The nanobody in this design run covered a mostly helical surface of the cytochrome c oxidase copper chaperone, where exposed isoleucines lie among acidic and basic side chains, with the C-terminal tail close by.

Target sequence: MSSLSAASVEASPAAIEGAEQKKPLKPCCACPETKKERDACIIEKGEESCTHLIEAHKECMRALGFNI

Starting nanobody: EVQLLESGGGEVQPGGSLRLSCAASGFEDDYNAMSWYRQAPGKQREWVSTIYSEDNTKYAESVKGRFTISRDNAKNTLYLQMSSLRAEDTAVYYCAKIEIIDEEERGGIRVKYYWGQGTLVTVKP

A model of the two together, with the target as the first chain:
Amino acid sequence: MSSLSAASVEASPAAIEGAEQKKPLKPCCACPETKKERDACIIEKGEESCTHLIEAHKECMRALGFNI
Amino acid sequence: EVQLLESGGGEVQPGGSLRLSCAASGFEDDYNAMSWYRQAPGKQREWVSTIYSEDNTKYAESVKGRFTISRDNAKNTLYLQMSSLRAEDTAVYYCAKIEIIDEEERGGIRVKYYWGQGTLVTVKP
């Protein structure tokens, strides 16, 4: 069953340049900087005082392809 | 489901100190901010402090320099160390978790507040 493991040449798999993001980000986790600013504003000041940050986060999300 | 239970309130003299605790359970997401709010008699509930991470804490201007928020994730407990207490700090203090959810199908957001029952802090003149 187990070969003498030292014989696996495919074990040198050239760091798959799959270093890119392979799966799409979810809305919860996309645009972390604008999300952080929006959330802090909502928590600290209330939603009605934060429309500019809500829109800024939406703009970032749209740039990533989310249908917001 | 999220459950929050505050403790540590009591009577204290001006200039005194108290430490509030909030036992928390039911969290699915450890990245959510946790907060303290307070409500004085006859007033609306107001924000006091939020911990976003161990290195990211924020305070209302009225408590800055006097209160310290912290948490112990191993015990699922949020703390508020209060010092140099003043009469205007008299209030019921609430532990809170705020979830902000993108409702992307129509572009809205949904804000959910989870509150504890509160613990009373009285600063006697």

Residues are numbered sequentially along each chain, without an antibody scheme. At the start, the binder's framework and CDR2 met the target around A40, I43 and E44, while CDR3 stretched across the target's R38, D39 and I42 toward its K58 and I68. All structures and effects here were computed rather than measured, by comparing how predicted interfaces scored. Each variant was built on the best design so far, called the template.

The variant I100F+G107L+V111L was predicted to bind about as tightly as the starting design, which remained the template. In CDR3, F100 kept its contacts with the target's D39 and I42 and added I43, while L111 sat against I42 as the valine had. Binder position 107 lost its backbone hydrogen bond to the target's K58, so gains and losses may have cancelled.

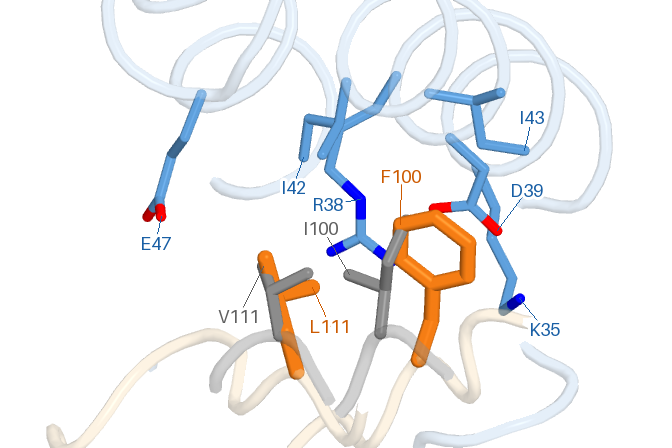
I100F and V111L beside target D39, I42 and I43, with old side chains in gray, new ones in orange and target residues in blue. Dashes in these pictures mark polar contacts in a single prediction; the discussion ignores those that don't recur across predictions.

With T50V+D102E+G107W, predicted binding was weaker. In the template, the binder's T50 touched target I43, its D102 formed a salt bridge with target R38, and its G107 backbone bonded to target K58. The variant could not be placed reliably on the target, so the cause is unknown.

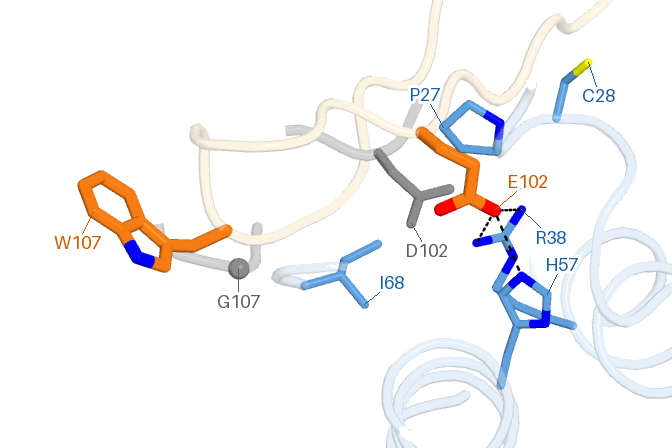
D102E and G107W near target R38, H57 and I68.

Y52M+I100R was predicted to bind far more weakly. It removed the CDR2 tyrosine that lay against target A40 and hydrogen-bonded to target E44, and it put a charge where CDR3 had covered target I42. Either change could be costly, but the modelled complex was too uncertain to tell.

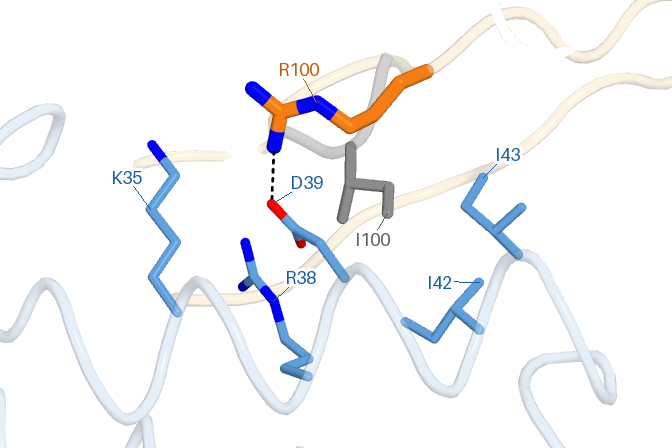
I100R with target R38, D39 and I42.

N56E+K58R, both in CDR2, was predicted to bind more tightly and became the template. The binder's N56 had lacked a steady partner, whereas E56 formed a salt bridge with target K36. The binder's K58 had merely leaned on target E44, but R58 paired with that charge and also lay against target A40. Matching charges along the helix probably outweighed the loss of the binder's Y52 hydrogen bond.

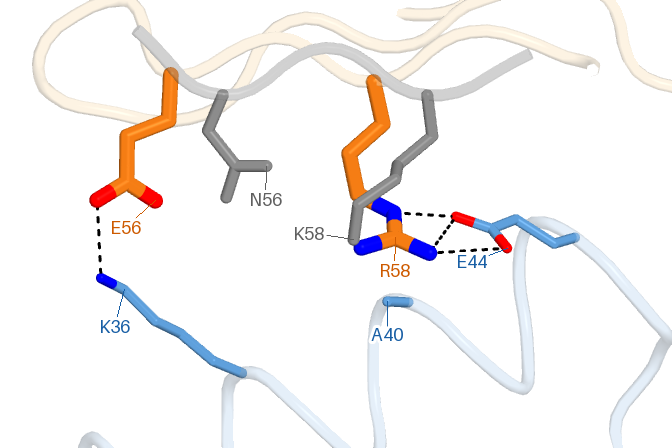
N56E and K58R facing target K36, A40 and E44.

Y31D+A33I+I101W tightened predicted binding and was carried forward. In CDR1, D31 gained a salt bridge with target K35, despite lying near the like charge of target D39. The binder's A33 had only grazed target I43, and the larger isoleucine rested on both that residue and target D39. Binder position 101 made no steady contact before or after, although neighboring D102 gained the target's K58 and I68. The CDR1 contacts offer a plausible explanation, but no mutation was isolated.

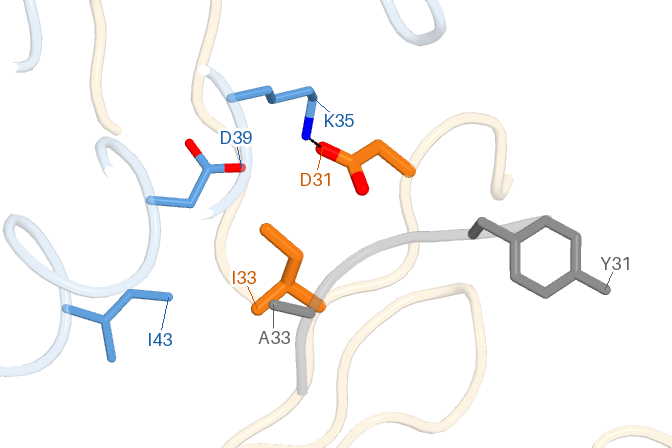
Y31D and A33I near target K35, D39 and I43, with the old binder laid onto the new pose.

Y52F+E56L left predicted binding essentially unchanged and was not kept. F52 stayed on target A40 while exchanging I43 for D39, and L56 lay against target K36 in place of the salt bridge. That charge pair may be replaceable, though a new one between binder D30 and target K26 could have compensated.

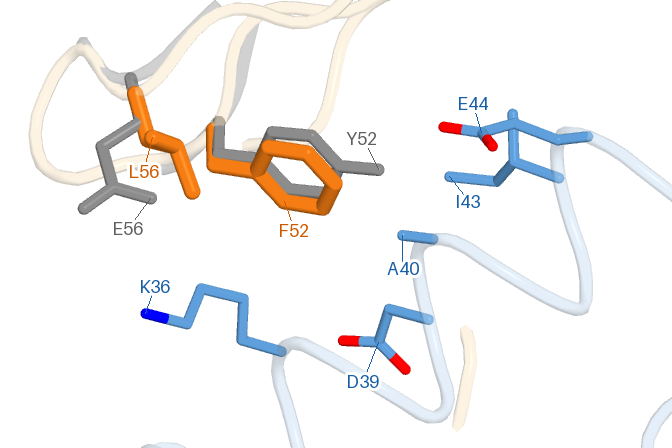
Y52F and E56L beside target K36, D39, A40 and I43.

For Y52Q+R106Q+I109W, the prediction was weaker binding. Q52 gave up the tyrosine's contacts with target A40 and I43, and Q106 no longer touched target R62. W109 reached target I42 in place of R38. Losing the ring at binder position 52 may have mattered, but the binder's D102 also left target K58 and I68.

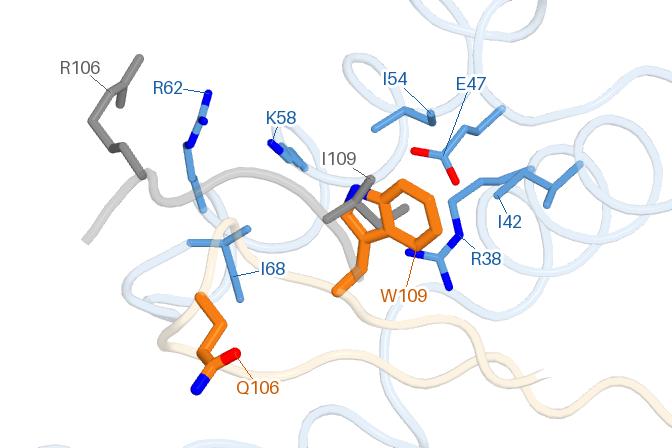
I109W and R106Q with target I42, E47, I54 and R62.

W101I+Y113F was predicted to bind more tightly, making it the new template. It restored the original isoleucine at binder position 101 and removed the hydroxyl from a tyrosine that had only brushed target I42 and I43. Neither new side chain held a steady target contact, so direct contacts do not explain the gain. A new bond between the backbones of binder R106 and target I68 suggests that CDR3 settled differently.

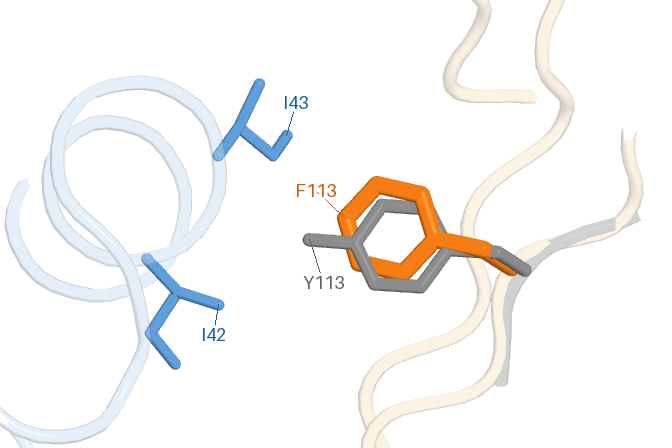
Y113F near target I42 and I43.

E104F+G108A+I109V, all in CDR3, weakened predicted binding. F104 reached the target's M61, N67 and I68, where the glutamate had made little contact. However, A108 lost the glycine's backbone hydrogen bond to target K58, and the shorter V109 lost target R38. The binder also gave up D102's salt bridge to target K58 and E105's backbone bond to target N67.

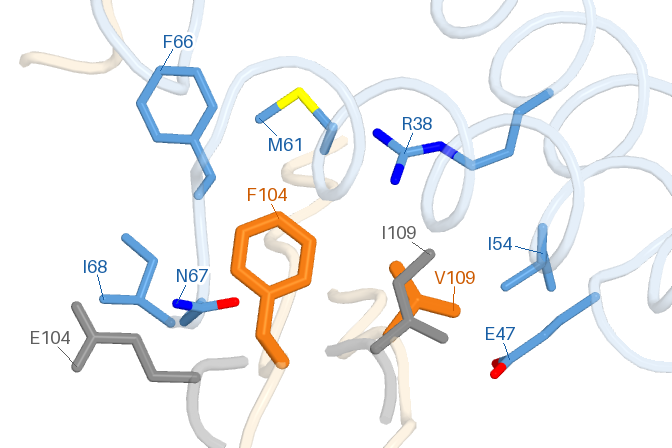
I109V and E104F with target R38, I54, M61 and I68.

The variant Y52E+I100E+D102V was expected to bind more weakly, and its pose shifted. E52 kept only a trace of the tyrosine's contacts. E100 left target D39 and I42 to pair with target R38, while V102 touched target P27 and could not make the aspartate's salt bridges. The new charge pair apparently did not repay the lost packing and charge contacts.

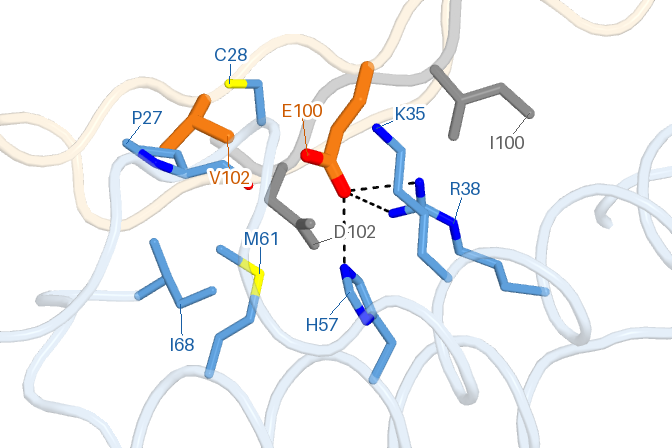
I100E and D102V among target P27, K35, R38 and H57.

Predicted binding was also weaker with E104F+G108A. The phenylalanine lay against target P27, M61 and I68, but A108 hardly reached target K58, and the binder's D102 and E105 again lost their bonds to target K58 and N67. Since the binder kept I109 here, shortening that residue was not needed for a decline.

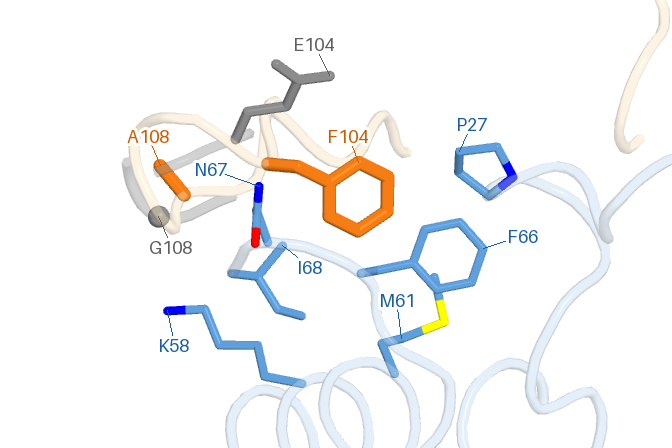
E104F and G108A near target P27, K58, M61 and I68.

D30E+E104F was predicted to bind more weakly than the template. In CDR1, the longer E30 only skimmed target C28, on which the aspartate had rested. F104 spread over the target's tail, and binder D102 again lost its salt bridge to target K58, this time with the binder's G108 intact.

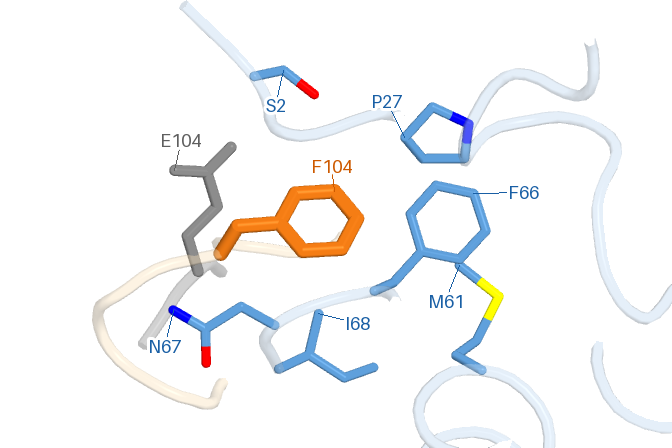
E104F beside target P27, F66, N67 and I68.

Combining mutations as E104F+I109V likewise gave weaker predicted binding. V109 retained the target's R38 and I54 and added E47, so it showed no obvious packing defect. F104 once more found hydrophobic partners while the binder's D102 and E105 lost polar bonds, suggesting that the loop accommodated the ring at a cost.

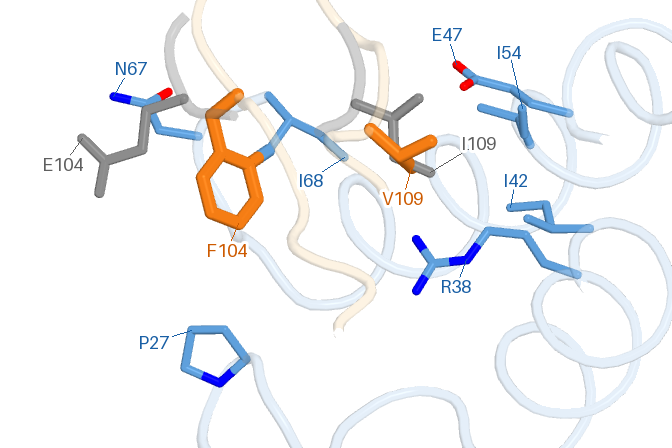
I109V and E104F with target R38, E47, I54 and I68.

E104F+G107S was modelled as binding more weakly. S107 gained a backbone hydrogen bond to target K58 and F104 touched target I68, but the same bonds from binder D102 and E105 disappeared. E104F is the common suspect in these related variants, although it was never tried alone.

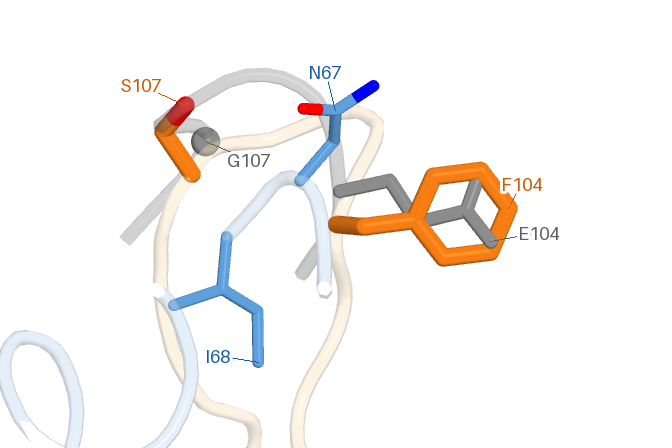
E104F and G107S near target N67 and I68.

T50W+G108E was predicted to bind much more weakly. The small CDR2 threonine had scarcely met target I43, whereas tryptophan contacted the target's A40, I43 and E44 and hydrogen-bonded to E44. Meanwhile, binder Y52 lost target I43, and E108 lost the glycine's backbone bond to target K58. The bulky ring may have crowded its neighbors, or the loop may have needed glycine's flexibility.

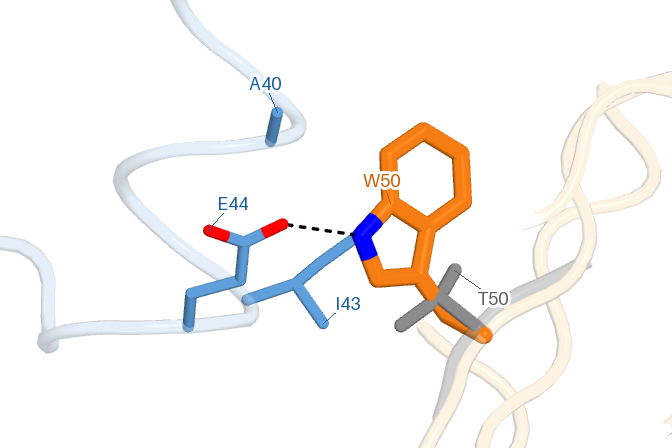
T50W against target A40, I43 and E44, with the old binder laid onto the new pose.

D102L+I109L made no clear difference to predicted binding, and the template stayed. L102 gave up the salt bridges to target R38 and K58 but lay against the target's K58 and I68, while L109 kept target I54 and lost R38. This tempers the earlier pattern: the salt bridges of binder D102 seem dispensable, at least when a nonpolar side chain fills the space.

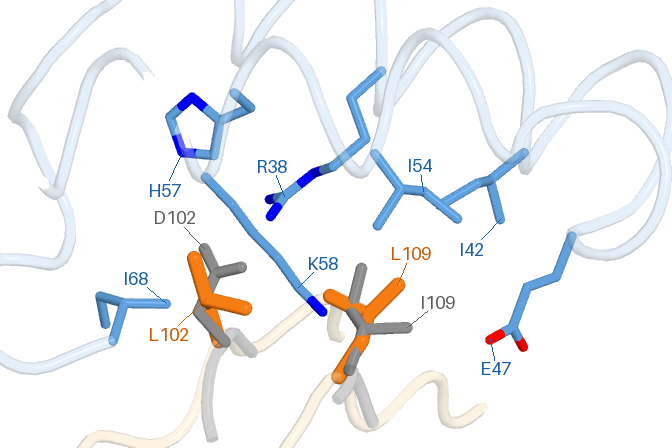
D102L and I109L among target R38, I54, K58 and I68.

With E56W+I98L+E105N, predicted binding became far weaker. W56 replaced the salt bridge to target K36 with packing against K36 and A40, and binder R58 lost its own contact with that alanine. L98 still touched target I43, but N105 lost the backbone bond to target N67. Leucine had been tolerated at binder position 56, so any harm there may owe more to bulk than to lost charge.

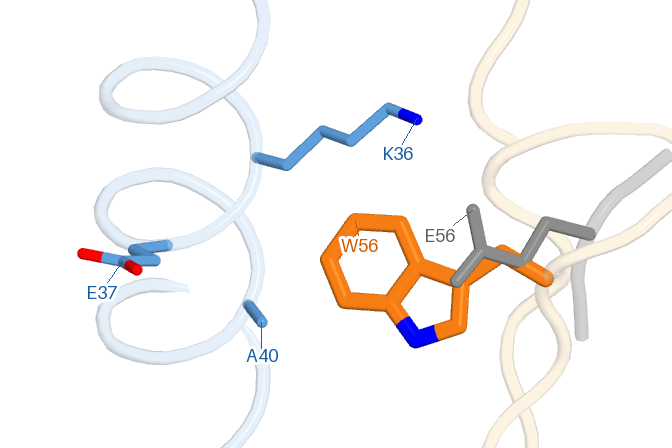
E56W beside target K36, E37 and A40.

R106Y+G108A was predicted to bind more weakly. Replacing the binder's arginine removed a like charge near target R62, which might have been expected to help. Yet the backbone bonds from binder positions 105, 106 and 108 to target N67, I68 and K58 all vanished, probably loosening the tip of CDR3.

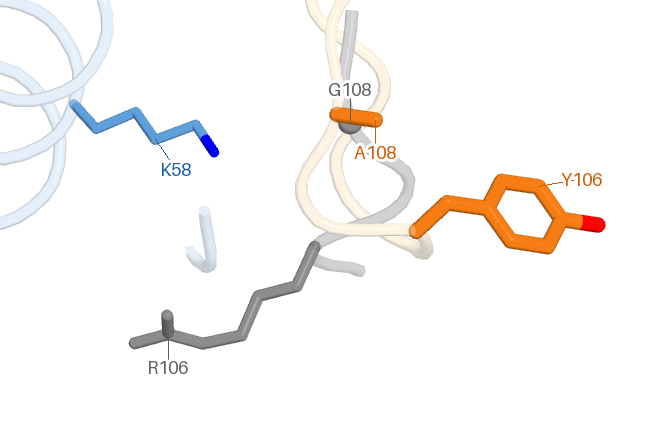
R106Y and G108A near target K58, with the old binder laid onto the new pose.

Weaker binding was also the prediction for I33V+R106Y+G108A. Binder positions 106 and 108 again lost their backbone bonds, and the tyrosine made only glancing contact with the target's tail. In CDR1, the smaller V33 no longer rested on target D39, though its share of the decline cannot be separated.

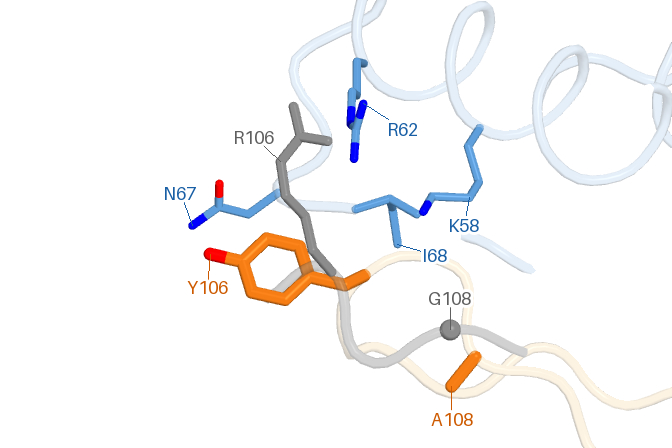
R106Y and G108A with target K58, R62, N67 and I68.

The best design overall carried Y31D+A33I+N56E+K58R+Y113F. It was predicted to bind far more tightly than the starting nanobody, with moderate confidence in the modelled interface.

Final nanobody: EVQLLESGGGEVQPGGSLRLSCAASGFEDDDNIMSWYRQAPGKQREWVSTIYSEDETRYAESVKGRFTISRDNAKNTLYLQMSSLRAEDTAVYYCAKIEIIDEEERGGIRVKFYWGQGTLVTVKP

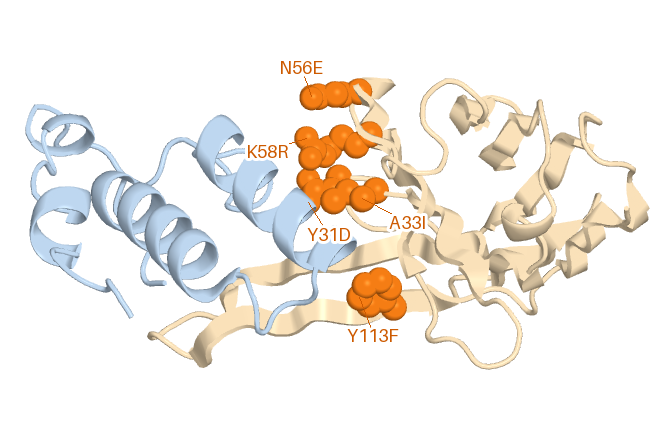
The final complex, with the target in pale blue, the binder in pale orange and side chains that differ from the start as orange spheres.

For this target, the predictions favored a hydrophobic center bordered by matched charges. The binder's Y52, I98, I100, I109 and V111 covered the target's A40, I42, I43 and I54, supported by framework residues Y37 and W47. Around them, the binder's acidic D31 and E56 met target K35 and K36, its basic R58 met target E44, and its I33 reached target D39. An aromatic ring appeared to suit binder position 52, while positions 56 and 102 accepted either an acid or leucine in the combinations tried.

The predictions also favored a CDR3 tip whose backbone bonded to the target's K58, N67 and I68, with the binder's E104, E105, R106 and G108 retained. They argued against phenylalanine at binder position 104, replacing G108, a charge at 100, losing the ring at 52, and tryptophan at 50 or 56. Each of those warnings rests on variants with several mutations, but extra side-chain contact repeatedly failed to improve predicted binding when the loop's existing bonds were lost with it.